User: The target is the putative Se/S carrier protein-like domain-containing protein from Fretibacterium.

Target sequence: MSESTGARHYVLFPDVKNAQSLYELMKAAGVRCTFAPTPREADRCCGLAVLYQDAGERGRIERMAAENGVQVLRFFDGATGDPDRMKFC

Starting nanobody binder, numbered sequentially along the chain: QVQLVEYGGGSVQAGGYLRLSCVASGSISNLNYMGWYRQAPGKERELVASIFSGGETIYADSVKGRFTISRDNAKNTVYLQMNSLKPEDTAVYYCAADDHSYNFYFYWGQGTQVTVSS

Structure prediction before any mutation:
Amino acid sequence: MSESTGARHYVLFPDVKNAQSLYELMKAAGVRCTFAPTPREADRCCGLAVLYQDAGERGRIERMAAENGVQVLRFFDGATGDPDRMKFC
Amino acid sequence: QVQLVEYGGGSVQAGGYLRLSCVASGSISNLNYMGWYRQAPGKERELVASIFSGGETIYADSVKGRFTISRDNAKNTVYLQMNSLKPEDTAVYYCAADDHSYNFYFYWGQGTQVTVSS
């Protein structure tokens, strides 16, 4: 199943410390990612999330978090280019 | 490569004001994320405030209402206005940035000391 150009894949966190920790692990492992504001659709608005580019990296990211004791709230896939499917806080 | 240099640190009395700035230089095309972090002796580095290129901001609970982050994209500069300073704000303050457009690097400045005395 192909992923559309500009698809947004987020990791959501309970706090900033966990977001920073996983982000640094992902960067060290060569995962294309950046910080992003948490999408409005999430239970906790206006927090720090990590946006990763390649959907195929999800399993690797999950293992990094588990192996390093990083708490992840959930993974979230935002709609790309469709205003009705993507909102920010 | 991006270099970050912090300015504006110093010593003030509690209740005082200080403004930090951080100038980014080098191969700068798109700094999506800029932020301020701090580290007090014996503590882990913690986020103080973040600002995204779209204008969204995030603040640590301990500084909400007292600190304001802003950026000037034309100057590749991020600012931290620190009002109503408390001794608990004493730390080395670090600028950070993420240049998403070209590489996977997260950049850190060298830090500037902020000391708030009673």

Advisor: The structures and binding effects described here may be plausible, but all are computed rather than measured.

User: Say whether the binder edit H100->K hurts or helps binding to the target.

Advisor: It is predicted to hurt badly. Binder H100, in CDR3, has no stable target contact, and the variant cannot be placed reliably, so contacts do not explain the loss. Added positive charge may be unwelcome in a loop that faces target K27 and R32.

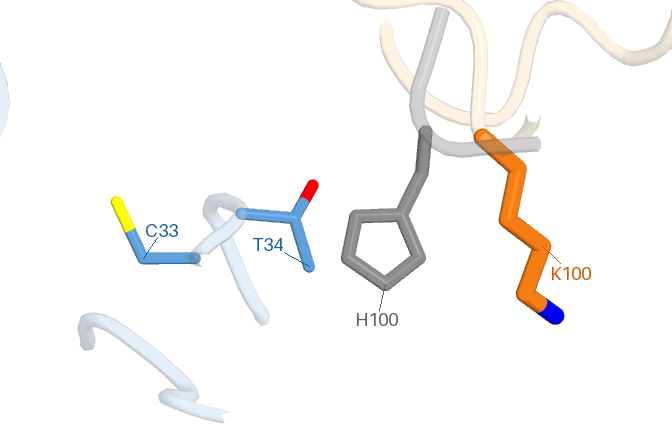
H100->K is overlaid on the earlier pose near target C33 and T34, with the old side chain gray, the new one orange and target residues blue. In every panel, a dashed line is a polar contact in that particular model; the text follows the consensus of the predictions, so the two can differ.

User: Does F104->Y reduce the binder's predicted affinity?

Advisor: Yes, predicted affinity falls sharply. Binder F104, in CDR3, rests against target R32. Tyrosine adds only a hydroxyl, yet no dependable binding arrangement emerges, leaving the cause unclear.

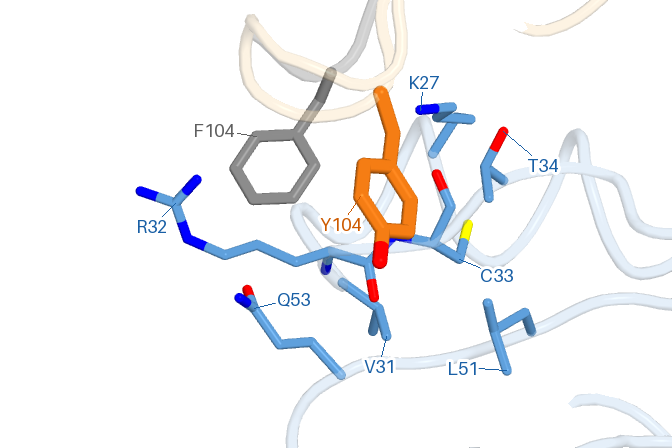
F104->Y is overlaid on the earlier pose near target K27, R32 and T34.

User: Give me a call on F52->L + E56->N + D98->F: keep, cut, or indifferent?

Advisor: Cut; modelled binding is far worse. In CDR2, binder F52 lies against target F35, A36, P37 and L48, and binder E56 touches target P37. In CDR3, D98 hydrogen-bonds to target Y23 and T34 and forms a salt bridge with K27. Phenylalanine cannot supply those polar bonds, but the variant's placement is uncertain and no single edit can be blamed.

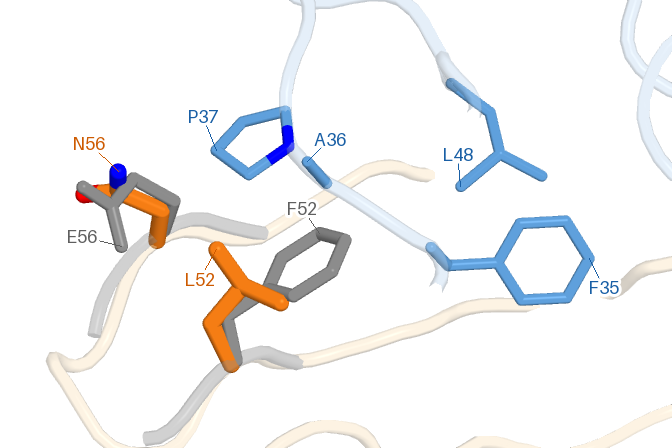
F52->L + E56->N is overlaid on the earlier pose beside target F35, A36, P37 and L48.

User: What is the expected binding outcome of N32->S?

Advisor: Weaker binding is expected. Binder N32, in CDR1, hydrogen-bonds to target T34 and the backbone of F35. The shorter serine may not reach them, though its contacts cannot be assigned reliably.

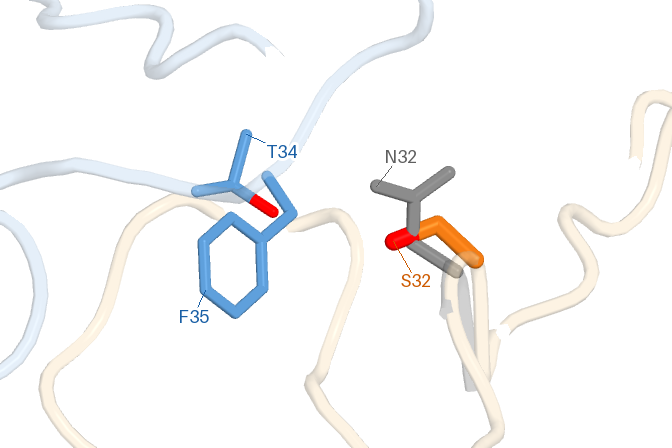
N32->S is shown with target T34 and F35.

User: Would the I58->T + F104->Y variant be expected to bind less well than the best design so far?

Advisor: Yes, weaker binding is predicted, so the starting design stays. Binder I58, in CDR2, sits against target G47 and L48, while binder F104 meets target R32. Both edits add polarity to nonpolar side chains, but without a trustworthy pose their roles remain unclear.

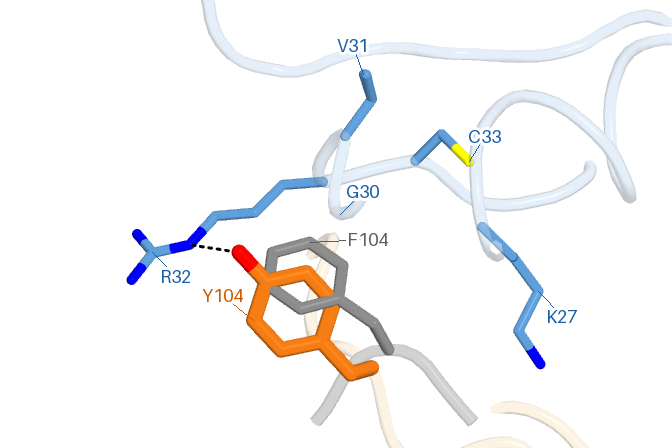
F104->Y is shown near target K27, R32 and C33.

User: Would you expect D98->E to help this binder engage the target?

Advisor: Yes, it is predicted to help, and it joins the best design so far. Binder E98 keeps the bonds to target Y23, T34 and K27 and adds close packing against Y23 and T34. The extra methylene probably lets the same charge fit better. As the binder shifts, its Y102 backbone bonds to target R32 and its F104 reaches target T34, while its N32 loses the bond to the target F35 backbone.

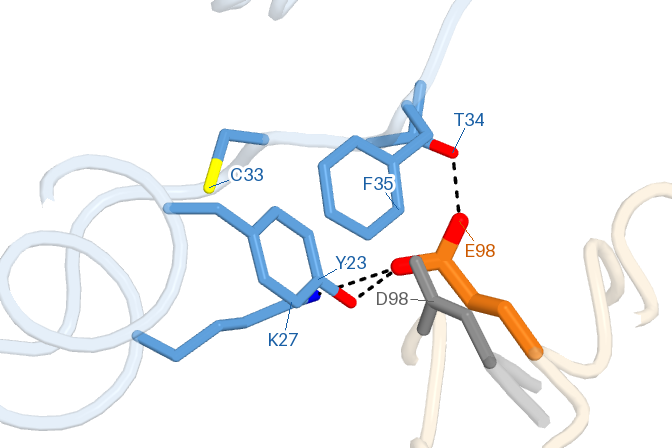
D98->E is shown with target Y23, K27 and T34.

User: Say whether E98->K + F104->L hurts or helps binding.

Advisor: It hurts greatly in the prediction, leaving no clear pose. Lysine reverses the charge that pairs with target K27, and leucine removes the ring lying against target R32 and T34. Repulsion is plausible, but this trial does not separate the edits.

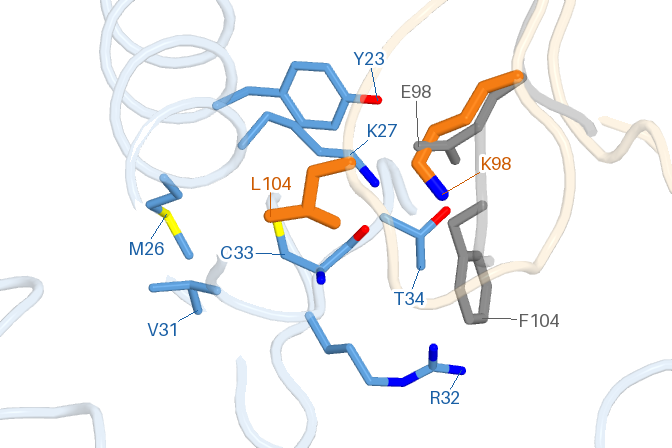
E98->K + F104->L is overlaid on the earlier pose near target Y23, K27, R32 and T34.

User: Does N32->I reduce the modelled affinity?

Advisor: No, predicted affinity seems steady, and the edit is not carried forward. Binder N32 has no lasting contact at this stage, whereas isoleucine meets target F35, A36, P37 and L48. The binder also moves: its Y37 trades target Q20 for E24, and its L47 trades target V16 for Q20. The rearrangement may offset the new hydrophobic contact.

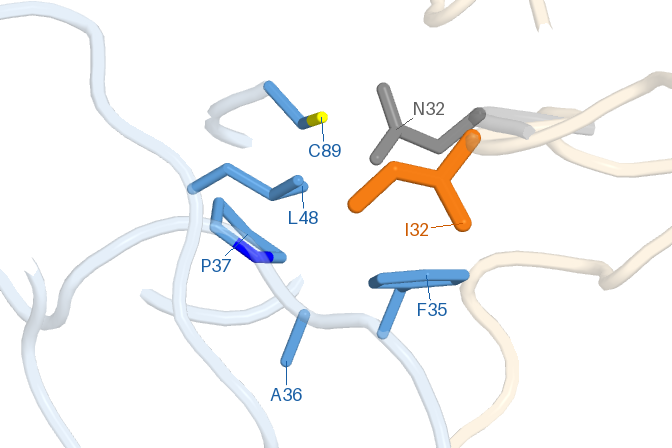
N32->I is shown near target F35, A36, P37 and L48, with the old binder overlaid on the new pose.

User: Give me a call on F104->Y, now with binder E98 present: keep, cut, or indifferent?

Advisor: Keep; predicted binding improves. Binder Y104 retains the backbone hydrogen bond to target K27 and the contact with T34, but no longer leans on R32. These contacts do not explain the gain. The same edit is strongly unfavorable in the starting design, so its effect appears to depend on D98->E.

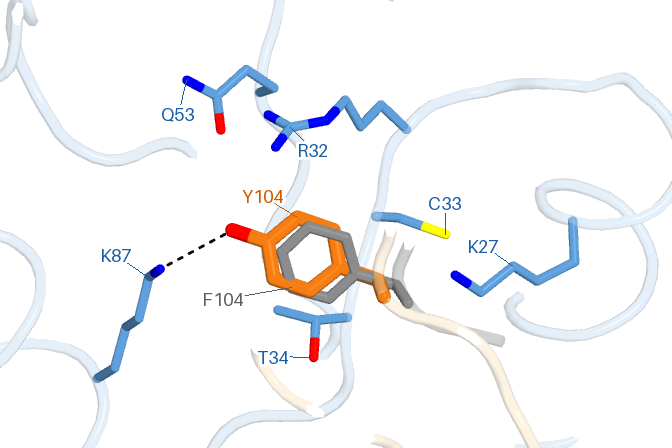
F104->Y is shown with target K27, R32, T34 and Q53.

User: What is the expected outcome of F52->Y + E98->P?

Advisor: Much weaker binding is expected, with no reliable placement. Proline cannot reproduce binder E98's side-chain bonds to target Y23, K27, T34 and the F35 backbone. Tyrosine brings a hydroxyl to the nonpolar patch around target P37 and L48. Either could contribute.

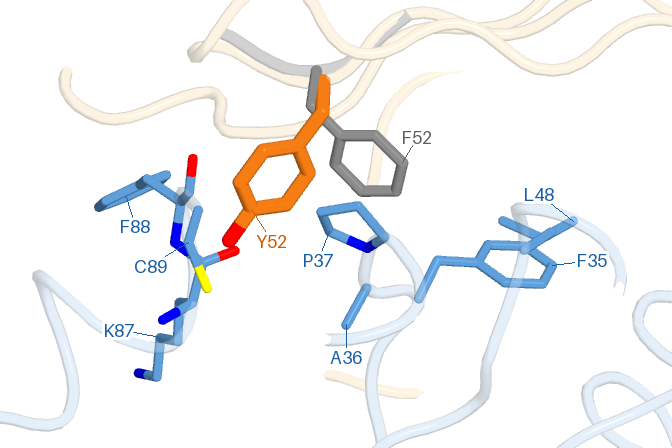
F52->Y is overlaid on the earlier pose beside target F35, A36, P37 and L48.

User: Would the Y33->H + Y102->P + N103->D variant be expected to bind less well than the best design so far?

Advisor: Yes, weaker binding is predicted. Binder position 33, in CDR1, still contacts target F35. In CDR3, P102 loses the backbone hydrogen bond to target R32 and only grazes R32 and Q53, while binder position 103 stays marginal. The lost bond may matter, but its effect is not isolated.

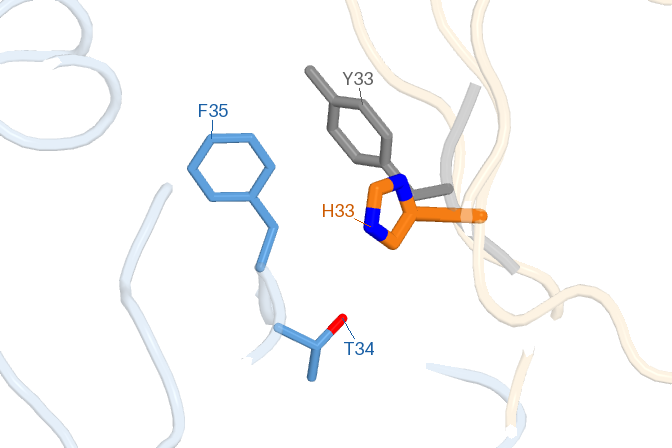
Y33->H is shown with target T34 and F35.

User: Would you expect Y33->E to help the binder engage?

Advisor: No, it is predicted to hinder engagement severely. Binder Y33 rests against target F35, and the variant has no dependable pose. A charged carboxylate is probably a poor substitute for a ring beside that nonpolar side chain.

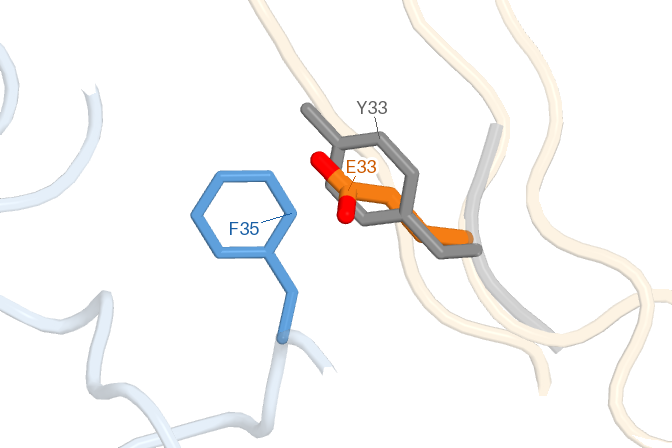
Y33->E is overlaid on the earlier pose beside target F35.

User: Say whether Y33->N hurts or helps binding.

Advisor: It hurts predicted binding. The small, polar asparagine only brushes target F35. Binder N32 regains its hydrogen bonds and binder I58 reaches target V16, but binder E98 loses its salt bridge to target K27 and binder H100 leaves target T34. Together with the previous trial, this suggests that binder position 33 benefits from a broad ring.

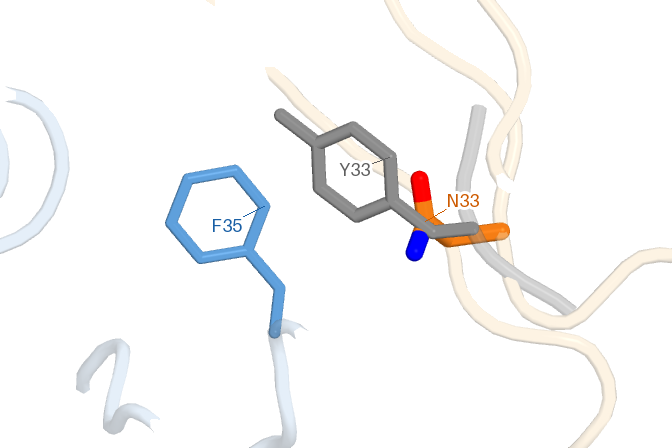
Y33->N is shown with target F35.

User: Does G54->M + H100->L + Y102->F reduce the predicted affinity?

Advisor: Yes, computed affinity decreases. Binder position 54, in CDR2, has no persistent contact either way, and L100 touches target T34 as histidine does. Binder F102 loses the backbone bond to target R32, a possible cause that cannot be disentangled from the other edits.

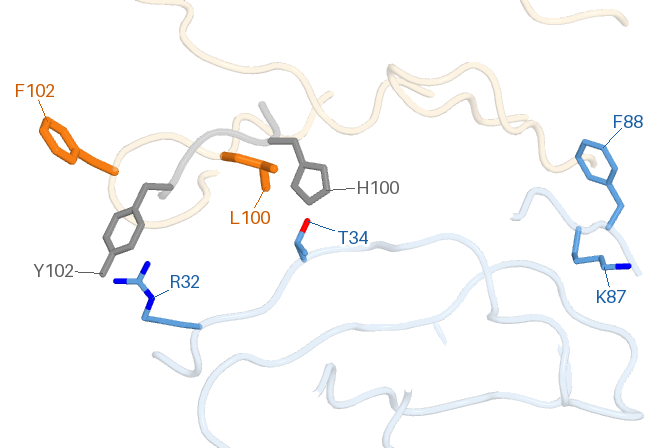
H100->L + Y102->F is shown near target R32 and T34.

User: Give me a call on S53->I: keep, cut, or indifferent?

Advisor: Cut; modelled binding worsens. Neither residue at this CDR2 position holds a target contact, and binder N32 even gains a hydrogen bond to target T34. The contacts leave the decline unexplained.

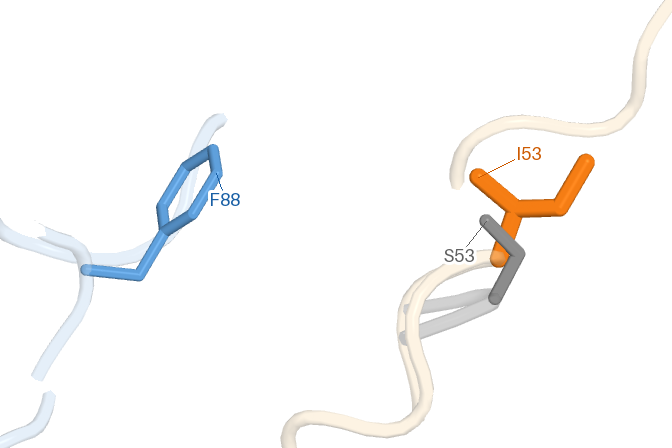
S53->I is shown with target F88.

User: What is the expected outcome of Y33->F + Y102->E?

Advisor: Improved binding is expected, and both edits carry forward. Binder F33 still lies against target F35, suggesting the hydroxyl is dispensable. Binder E102 keeps the backbone bond to target R32 and brings negative charge near it, while binder L47 loses target V16. Either edit could account for the gain.

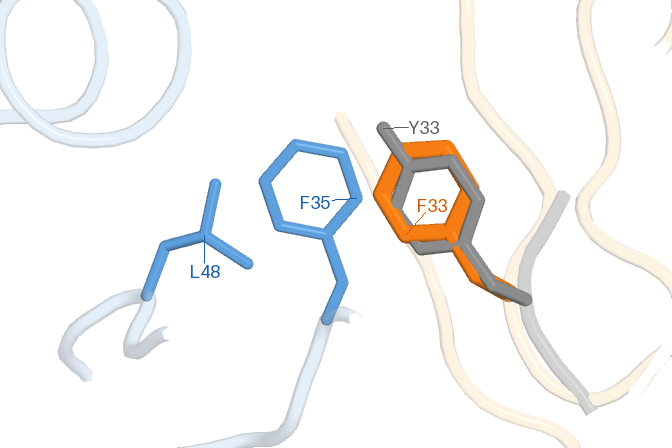
Y33->F is shown with target F35 and L48.

User: Would the H100->D + Y104->F + F106->E variant be expected to bind less well than the best design so far?

Advisor: No, better binding is predicted, and all three CDR3 edits are kept. Binder E106 exchanges ring contacts with target Y23 and F35 for a hydrogen bond to Y23 and packing against K27. Binder F104 keeps its backbone bond and spreads across target R32, C33, T34 and Q53. Binder D100 loses histidine's faint touch on target T34.

In the binder framework, R45 and L47 gain backbone bonds to target Q20 as binder Y37 loses its bond there, and contact with target V16 returns. Added negative charge may suit target K27 and R32, but no edit earns the credit alone.

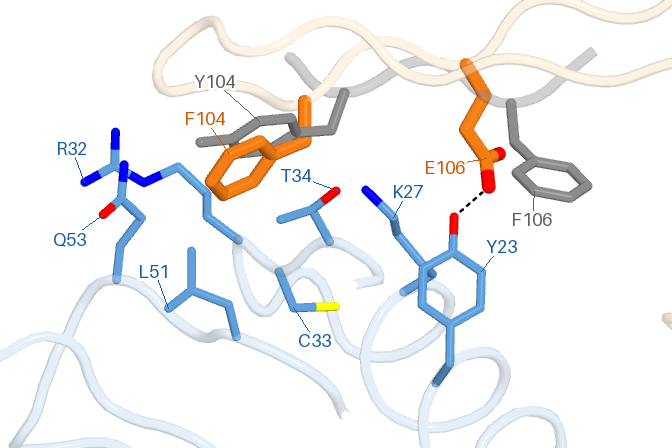
Y104->F + F106->E is shown with target Y23, K27, R32, T34 and Q53.

User: Which design is best overall?

Advisor: The one carrying Y33->F + D98->E + H100->D + Y102->E + F106->E, with position 104 back at phenylalanine. It is predicted to bind far better than the start, with a confidently modelled interface.

Final sequence: QVQLVEYGGGSVQAGGYLRLSCVASGSISNLNFMGWYRQAPGKERELVASIFSGGETIYADSVKGRFTISRDNAKNTVYLQMNSLKPEDTAVYYCAAEDDSENFYEYWGQGTQVTVSS

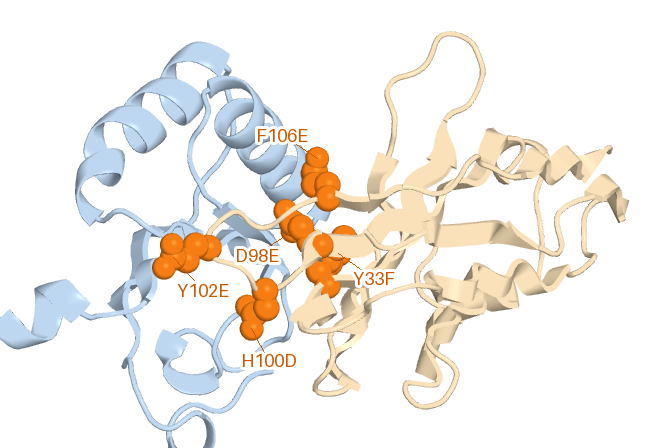
The whole final complex is shown with the target pale blue, the binder pale orange and side chains that differ from the start as orange spheres.

User: What does this target want from a binder?

Advisor: The predictions favor an acidic CDR3 facing target Y23, K27, R32 and T34. The clearest case is binder E98, where glutamate outperforms aspartate while bridging to target K27 and bonding to Y23 and T34. In the final model, binder E102 forms a salt bridge with target R32 and binder E106 bonds to target Y23, though both are tested only alongside other edits.

They also favor nonpolar cover for target F35, A36, P37 and L48, supplied by the rings of binder F33 and F52, with I58 alongside. Binder position 104 suits an aromatic ring, with phenylalanine or tyrosine preferred according to its surroundings. Binder framework residues Y37, R45 and L47 extend the interface along target V16, Q20 and E24, though no trial edits them.

The predictions argue against lysine at binder position 100, glutamate or asparagine at 33, serine at 32, isoleucine at 53, and combinations that remove the acid at 98.